The target was a helix-turn-helix domain-containing protein from Actinomycetes.

Target sequence, whose residues are cited without a prefix: MTDTAITPRWHTPKEVATLLHYGMSKTKTLIATGRIRSIKDGKYRRILPEWVDEYVQRCAEEAYR

Starting antibody Fv, numbered sequentially along the heavy (H:) and light (L:) chains: VH: QVQLVQSGAEVKKPGASVKVSCKASGYTFTDGFMNWVRQATGQGLEWMGGMNPKSGKTGYAQKFQGRVTMTTNTAISTAYMELSSLRSEDTAVYYCVRMSYKVTPFPLLIRFDPWGQGTLVTVSS VL: QSVLTQPPSASGTPGQRVTISCSGSSSNSGNFFVSWYQQLPGTAPKLLIYSDSVRASGVPDRFSGSKSGTSASLAIGGLQSEDEADYYCAASPVPNLLELVFGGGTRLTVL

In silico complex, binder last:
């Protein structure tokens, strides 16, 4: 019997767009400007779920004055 | 288990203020956003505003700007909504409701639950 | 002002499937999350569906939600007399603004 180890799961920009109900253009801009934290892995951008959470939390704070 | 318990019904005269409390239990109070929704008799639901207990920041619906104040006392896991300059049109049941979210691969989960039991505020001459 | 439109009433007979619609204005981009609430007389609203189509815990699987663009619907299959209630849709704008906009409500009558 194997336990599935919990490993960090990187999101692609497309996956981030999907989960936020955003278009790809908006999502890529948010990543490029650093509004959504990411790292480069070669030519690819990788986003941790925690970094999407940071973005959503910040949006909630900005929506409240 | 997760529960929001509100203060009792109130009768007020026009021009007065009312402050409704909402005590939370069964979760970490600062992990959710507290929201207030009202419902006049025989009418629909109307969002009034929300508050992040962690930061103290608030957001009010435009209709209530200048008349509503939402606060918390995190030490006792309690949220408050105060509505001033009351009019007869403010007669309604006032609900608190928690908003929370979770980032998942599919989809972003956004929940408005639980709801408090409601507090009837009656404004009459 | 953003508006969510629901039919004011709906009806069905026991065992049938009923669908309640919820539509935003044509100027909305569809960038919002939909939730559905049941309100029995004299009680607080109860969450049925959140994040467009996710059923809340304890809600029977005969309740389902869907969303396409700015339109959403709640389907109730196997209609029962206890389903007679008011039903509200609500929109949560995508995460820049976490406010909540309610539809006008639909009164469901089970005949």
């Amino acid at each position: 019997m194997t336990d599935t180890a919990i490993t960090p799961r990187w999101h692609t920009p497309k996956e981030v767009a999907t989960l936020l109900h955003y278009g790809m253009s908006k999502t890529k801009t948010l990543i490029a400007t650093g509004r959504i934290r990411s790292i480069k892995d070669g030519k690819y951008r990788r986003i941790l779920p925690e970094w999407v959470d940071e973005y959503v939390q910040r949006c909630a704070e900005e929506a409240y004055r | 288990q997760v529960q929001l318990v509100q203060s009792g019904a109130e009768v007020k005269k026009p021009g007065a203020s009312v402050k409704v409390s909402c005590k939370a239990s069964g979760y970490t109070f600062t992990d959710g956003f507290m929201n207030w929704v009202r419902q006049a008799t025989g009418q629909g639901l109307e969002w009034m505003g929300g508050m992040n207990p962690k930061s103290g920041k608030t957001g009010y619906a435009q209709k209530f700007q200048g008349r509503v104040t939402m606060t918390t006392n995190t030490a006792i896991s309690t949220a408050y909504m105060e509505l001033s300059s009351l009019r007869s049109e403010d007669t309604a049941v006032y609900y608190c409701v928690r908003m929370s979210y979770k980032v998942t691969p599919f989809p972003l989960l956004i929940r408005f639950d639980p709801w408090g039991q409601g507090t009837l505020v009656t404004v009459s001459s | 002002q953003s508006v969510l439109t629901q039919p004011p009433s709906a009806s069905g007979t026991p065992g049938q499937r009923v669908t309640i619609s919820c539509s935003g204005s044509s100027s909305n981009s569809g960038n919002f999350f939909v939730s559905w609430y049941q309100q029995l007389p004299g009680t607080a609203p109860k969450l049925l569906i959140y994040s467009d189509s996710v059923r809340a815990s304890g809600v029977p699987d005969r309740f389902s939600g869907s969303k396409s663009g700015t339109s959403a619907s709640l389907a109730i299959g196997g209609l029962q007399s206890e389903d007679e209630a008011d039903y509200y849709c609500a929109a949560s704008p995508v995460p820049n603004l976490l406010e909540l906009v309610f539809g006008g409500g639909t009164r469901l009558t089970v005949l």

However plausible, the structures and binding effects described here were predicted and never measured.

The first step introduced L:F33Y in CDR-L1 and L:V94A in CDR-L3, and was computed to be unfavorable. Neither this variant nor the starting design could be placed reliably on the target, so no contact explained the response to the added hydroxyl and the shortened side chain. The starting design remained the template, the best design so far and the basis for further edits.

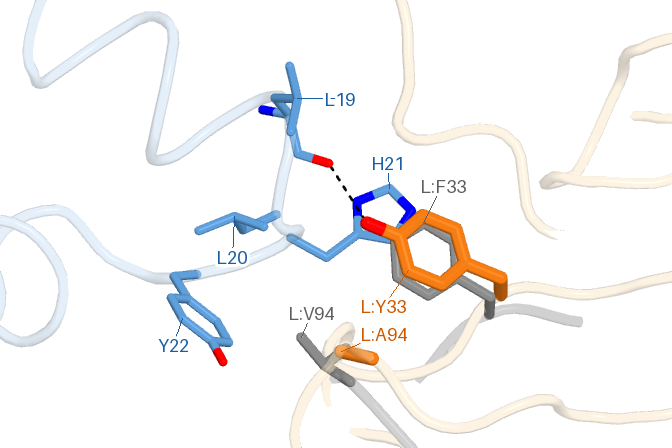
L:F33Y and L:V94A are shown with the old side chains in gray, the new ones in orange, and target residues L19, L20, H21 and Y22 in blue. These views use one predicted model apiece and draw its polar contacts as dashes; the text follows the consensus of the predictions, so the two can differ.

The second step, H:G50S in CDR-H2 with H:P107Q in CDR-H3, was computed to be favorable. A well-defined binding mode emerged, in which H:S50 lay against Y64, near the target's C-terminus, and hydrogen bonded to it, while H:Q107 only grazed L19. The serine supplied a hydroxyl that glycine lacked, and removing the proline may have freed CDR-H3, but their contributions could not be separated. Both edits entered the template.

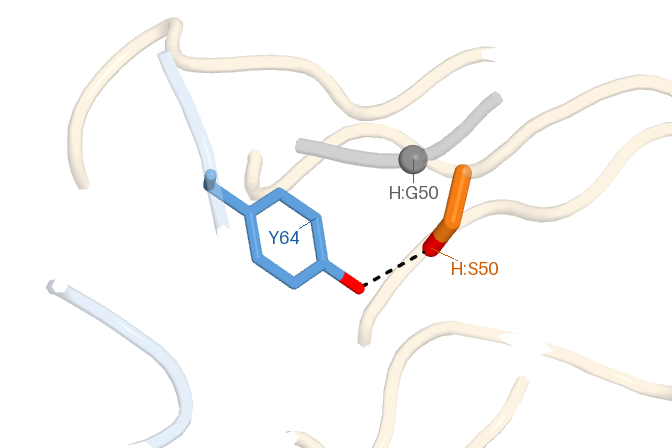
H:G50S is shown with target residue Y64.

In the third step, H:F106E in CDR-H3 was computed to be neutral. The phenylalanine had only brushed R9 and L19, and the glutamate made no lasting contact, even with the oppositely charged R9. The position appeared to be peripheral, and the edit was not kept.

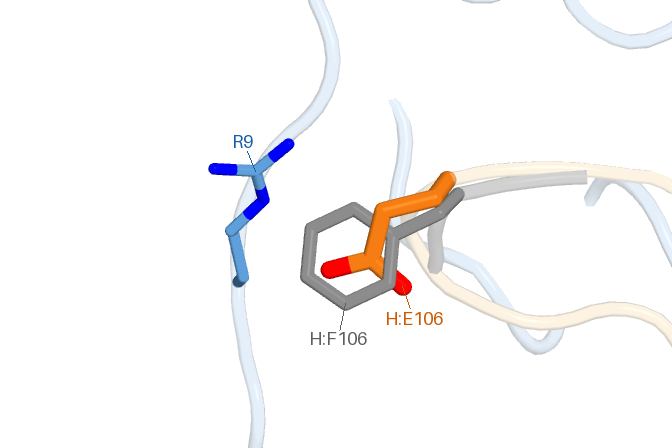
H:F106E is shown with target residue R9.

The fourth step paired H:F33L in CDR-H1 with H:L108V in CDR-H3, a combination computed to be unfavorable. In the template, H:F33 had rested against Y64 and H:L108 had lightly touched L19 and L20. With both side chains made smaller, the antibody no longer had a dependable placement. Loss of aromatic packing against Y64 was a possible cause, although the valine could also have contributed. The template was retained.

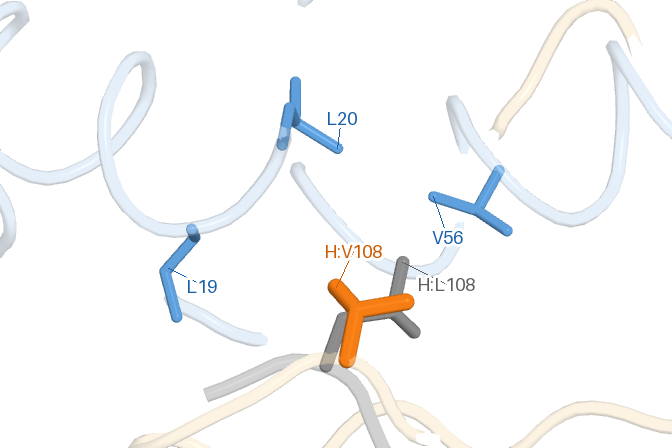
H:L108V is shown with target residues L19, L20 and V56.

The edits of the fifth step, H:S50N, H:Y101F in CDR-H3 and L:L98K in CDR-L3, were together computed to be unfavorable. H:N50 preserved the hydrogen bond and packing with Y64, and H:F101 kept V56 while also reaching Q57. L:K98 held Y64 but lost the leucine's contact with A63, whose methyl group offered little to a charged side chain. Elsewhere, H:N52 gained a hydrogen bond to E61, whereas the backbone hydrogen bond between H:T58 and R65 and the packing of L:P95 against Y55 disappeared. These losses may have outweighed the gains, and the edits were discarded.

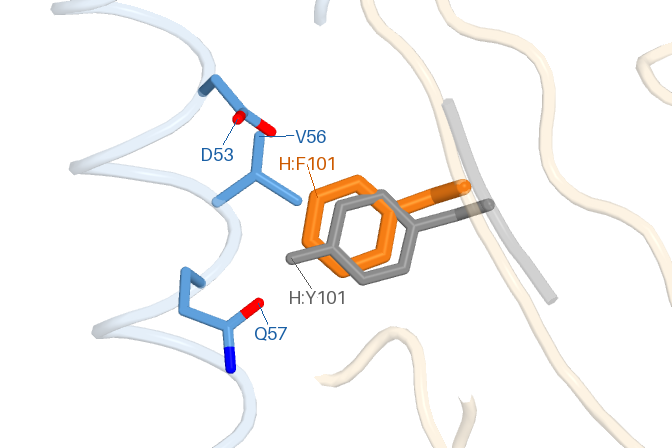
H:Y101F is shown with target residues D53, V56 and Q57.

The sixth step combined H:Q107Y, L:G30T in CDR-L1 and L:N96W in CDR-L3, and was computed to make little difference. The first two positions remained marginal, next to L19 and H21 respectively. Whereas L:N96 had lain against A63, the much larger tryptophan spread over Y22, Y55, V56 and C59 and hydrogen bonded to Y22. H:Y101 also gained a hydrogen bond to Q57 and packing with Q57 and A60. However, L:P95 lost Y55 and C59, and H:N52 lost Y64, which suggested that the indole partly took over surface already in use. The template did not change.

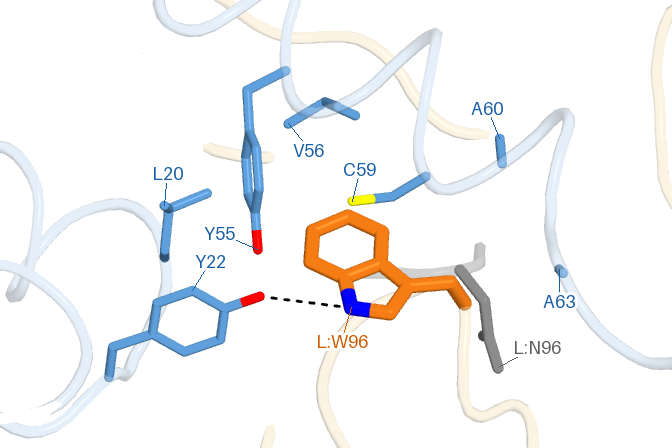
L:N96W is shown with target residues including Y22, Y55, V56, C59 and A63.

In the seventh step, H:F33L returned alongside L:D52G in CDR-L2 and L:L98T, with a result computed to be strongly unfavorable. The replaced residues had all engaged the target: H:F33 at Y64, L:L98 at A63 and Y64, and L:D52 through packing and a hydrogen bond at H21. No reliable binding mode survived, perhaps because the H21 loop and the C-terminal segment lost support at once. No single edit could be blamed, and none was kept.

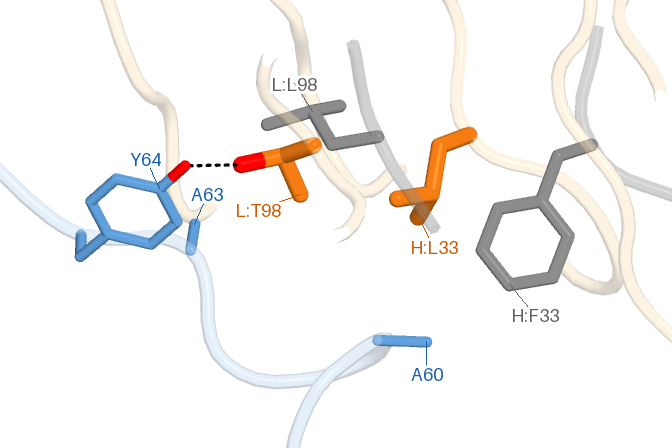
L:L98T and H:F33L are shown with target residues A60, A63 and Y64.

The eighth step, H:P105F in CDR-H3, was computed to be favorable. The proline had offered a backbone hydrogen bond to H11, whereas the phenylalanine settled against R9, H11 and P49. An arginine side chain, an imidazole and a proline ring all present surfaces that suit an aromatic face, and this packing probably accounted for the gain. H:L108 also came against V56, while L:P95 lost Y55. The edit was carried into the template.

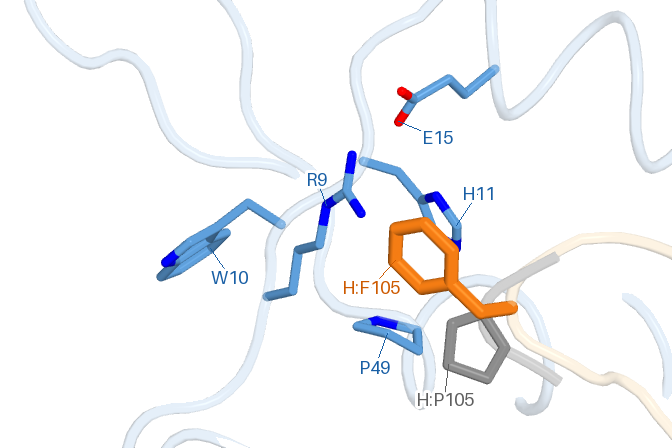
H:P105F is shown with target residues R9, W10, H11, E15 and P49.

The ninth step brought together H:K57W in CDR-H2, H:T104V in CDR-H3 and L:L98V, and was computed to be strongly unfavorable. H:K57 had lain along Y64 and R65, L:L98 against A60 and Y64, and H:T104 just within reach of L19. The variant could not be positioned with confidence. A rigid indole and a shorter, β-branched valine may have spoiled the fit around Y64, but there were no new contacts to confirm this. The template stood.

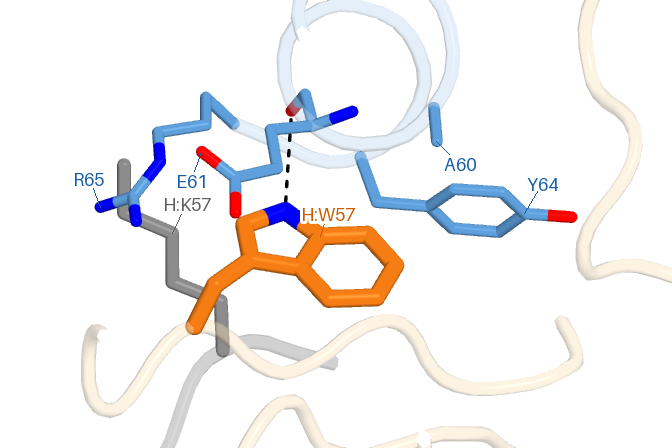
H:K57W is shown with target residues A60, E61, Y64 and R65.

In the tenth step, L:G30D and L:L98N were jointly computed to be favorable. The asparagine gave up the leucine's contact with A60 but stayed against Y64 and added a hydrogen bond to it. L:D30 made no persistent contact where the glycine had skimmed H21, and H:V103 lost its packing against V52. The new hydrogen bond was the most visible explanation, although an effect of the aspartate could not be excluded. Both edits were adopted.

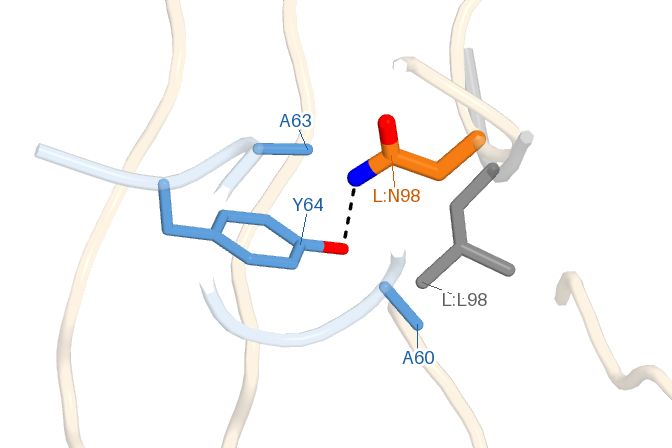
L:L98N is shown with target residues A60, A63 and Y64.

The eleventh step, comprising H:F105Y, H:F106S and the reversion L:N98L, was computed to be unfavorable. The tyrosine lay against P8 and H11 and made a backbone hydrogen bond to H11, but no longer covered R9 or P49. H:S106 kept only a glancing contact with L19. L:L98 regained A60 at the cost of the hydrogen bond to Y64, and H:V103 recovered V52. Interactions from two earlier gains were thus undone together, and either loss might have mattered. The template was left as it was.

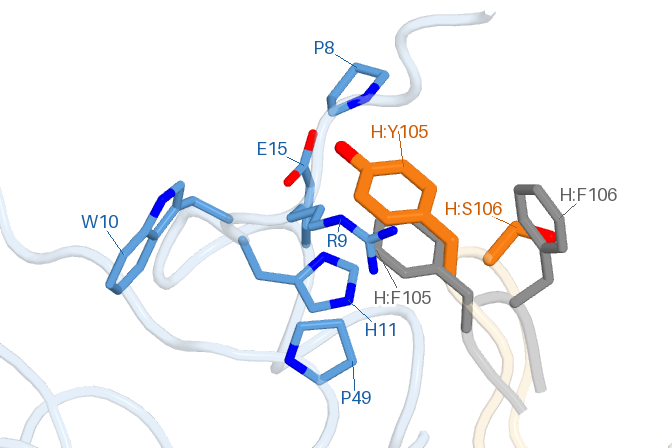
H:F105Y and H:F106S are shown with target residues including P8, R9, H11 and P49.

Made alone in the twelfth step, H:F33N was computed to be strongly unfavorable. The asparagine replaced the ring's packing against Y64 with a hydrogen bond. Neither this bond, nor a new one from H:N52 to E61, nor added packing of H:Y101 against Q57 compensated. The position therefore seemed to need a broad aromatic surface, in keeping with both earlier variants containing H:F33L. The template kept its phenylalanine.

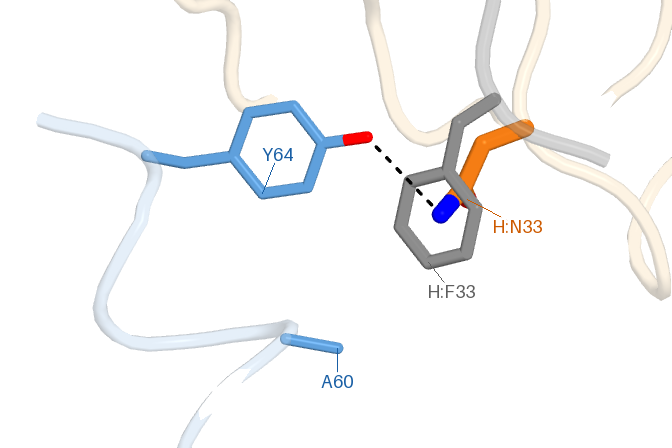
H:F33N is shown with target residues A60 and Y64.

The thirteenth step coupled H:V103A in CDR-H3 with L:L97I in CDR-L3, a pair computed to be strongly unfavorable. The valine had spanned D53 and V56, a helical turn apart, whereas the alanine reached only D53. L:I97 sat against A60, where the leucine had merely approached V56 and A60. Reduced hydrophobic cover of V56 was a plausible cause, though these modest changes did not fully explain so large an effect. Neither edit was retained.

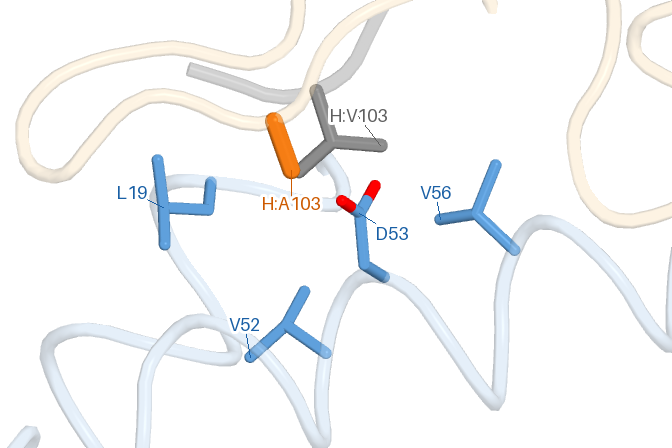
H:V103A is shown with target residues L19, V52, D53 and V56.

In the fourteenth step, H:M34I in CDR-H1, L:N31D in CDR-L1 and L:P93T in CDR-L3 were computed to be favorable as a set. L:D31 exchanged the asparagine's packing against Y22 for a backbone-to-backbone hydrogen bond with H21. Its neighbor L:D30, previously idle, now lay against Y22 and K26 and formed a salt bridge with K26, while L:P95 lost C59. CDR-L1 appeared to have shifted so that a carboxylate met the lysine. The other two edited positions had no stable target contact before or after, but might have influenced loop shape. All three edits joined the template.

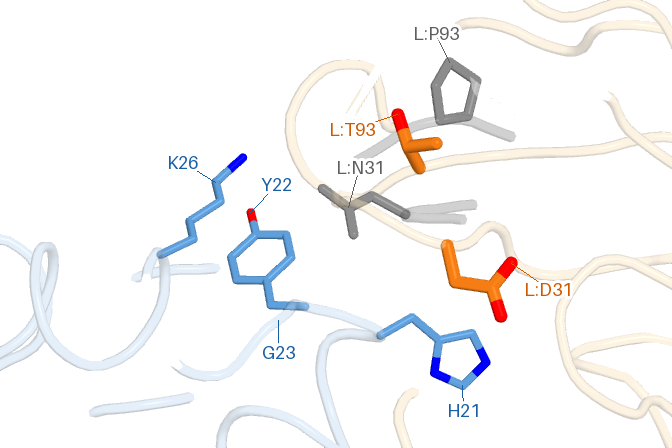
L:N31D and L:P93T are shown with target residues H21, Y22, G23 and K26.

The fifteenth step, H:T58S in CDR-H2 with L:D30E, was computed to be essentially neutral. The glutamate preserved the salt bridge to K26 and the contact with Y22. Packing against K26 passed to L:S29, which also formed a backbone hydrogen bond with G23. H:S58 remained at the fringe of Y64 and lost a faint contact with R65. Either acidic side chain seemed able to serve K26, and the template was unchanged.

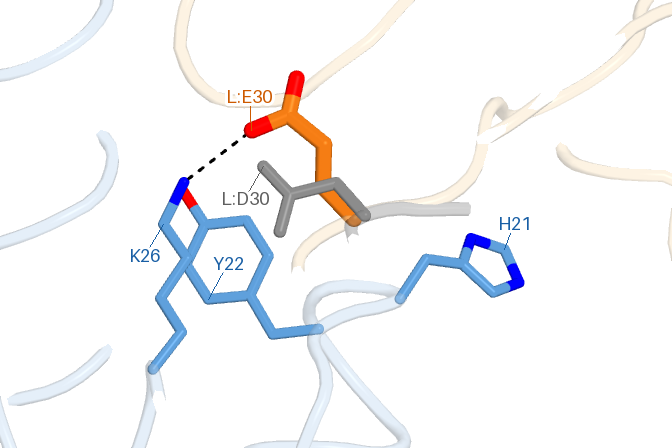
L:D30E is shown with target residues H21, Y22 and K26.

The best design overall was the template from the fourteenth step, carrying H:M34I, H:G50S, H:P105F, H:P107Q, L:G30D, L:N31D, L:P93T and L:L98N. It was computed to be far more favorable than the starting design, and its interface was predicted with confidence.

Final sequence: VH: QVQLVQSGAEVKKPGASVKVSCKASGYTFTDGFINWVRQATGQGLEWMGSMNPKSGKTGYAQKFQGRVTMTTNTAISTAYMELSSLRSEDTAVYYCVRMSYKVTFFQLLIRFDPWGQGTLVTVSS VL: QSVLTQPPSASGTPGQRVTISCSGSSSNSDDFFVSWYQQLPGTAPKLLIYSDSVRASGVPDRFSGSKSGTSASLAIGGLQSEDEADYYCAASTVPNLNELVFGGGTRLTVL

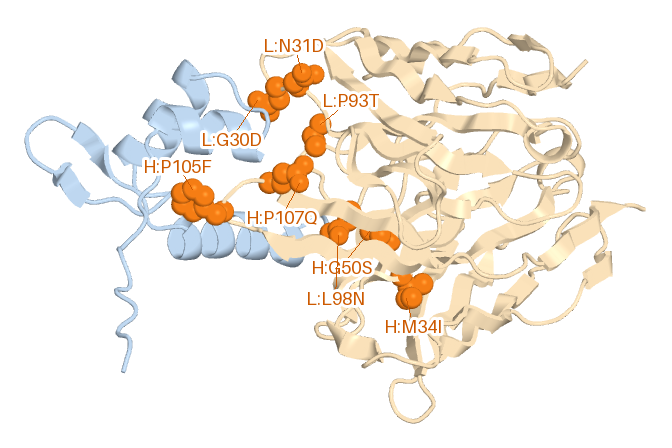
The whole final complex is shown with the target in pale blue, the binder in pale orange, and the side chains that differ from the start as orange spheres.

Taken together, the predictions favored a binder that covered the target's C-terminal helix with aromatic and aliphatic side chains: H:V103 on D53 and V56, H:Y101 on V56 and A60, and H:F33 and L:L97 on A60. To one side, they favored a phenyl ring, H:F105, against R9, H11 and P49. Around L20, H21 and Y22 they favored mixed chemistry, with nonpolar packing from L:F33, L:V94 and L:P95, hydrogen bonds to H21 from L:D52 and the L:D31 backbone, and an acid, L:D30, facing K26. The small polar residues H:S50 and L:N98 each arrived in a favorable step with a hydrogen bond to Y64, although those bonds were not among the final model's principal contacts, where L:N98 lay against A63.

The predictions weighed most clearly against trading the ring of H:F33 for a small polar group. With less certainty, because the edits came in combinations, they also disfavored trimming H:V103 or L:D52, placing tryptophan at H:57 or tyrosine at H:105, and placing lysine or a β-branched residue at L:98. Extra bulk or hydrogen bonding did not reliably improve predicted binding when it displaced packing that was already in place.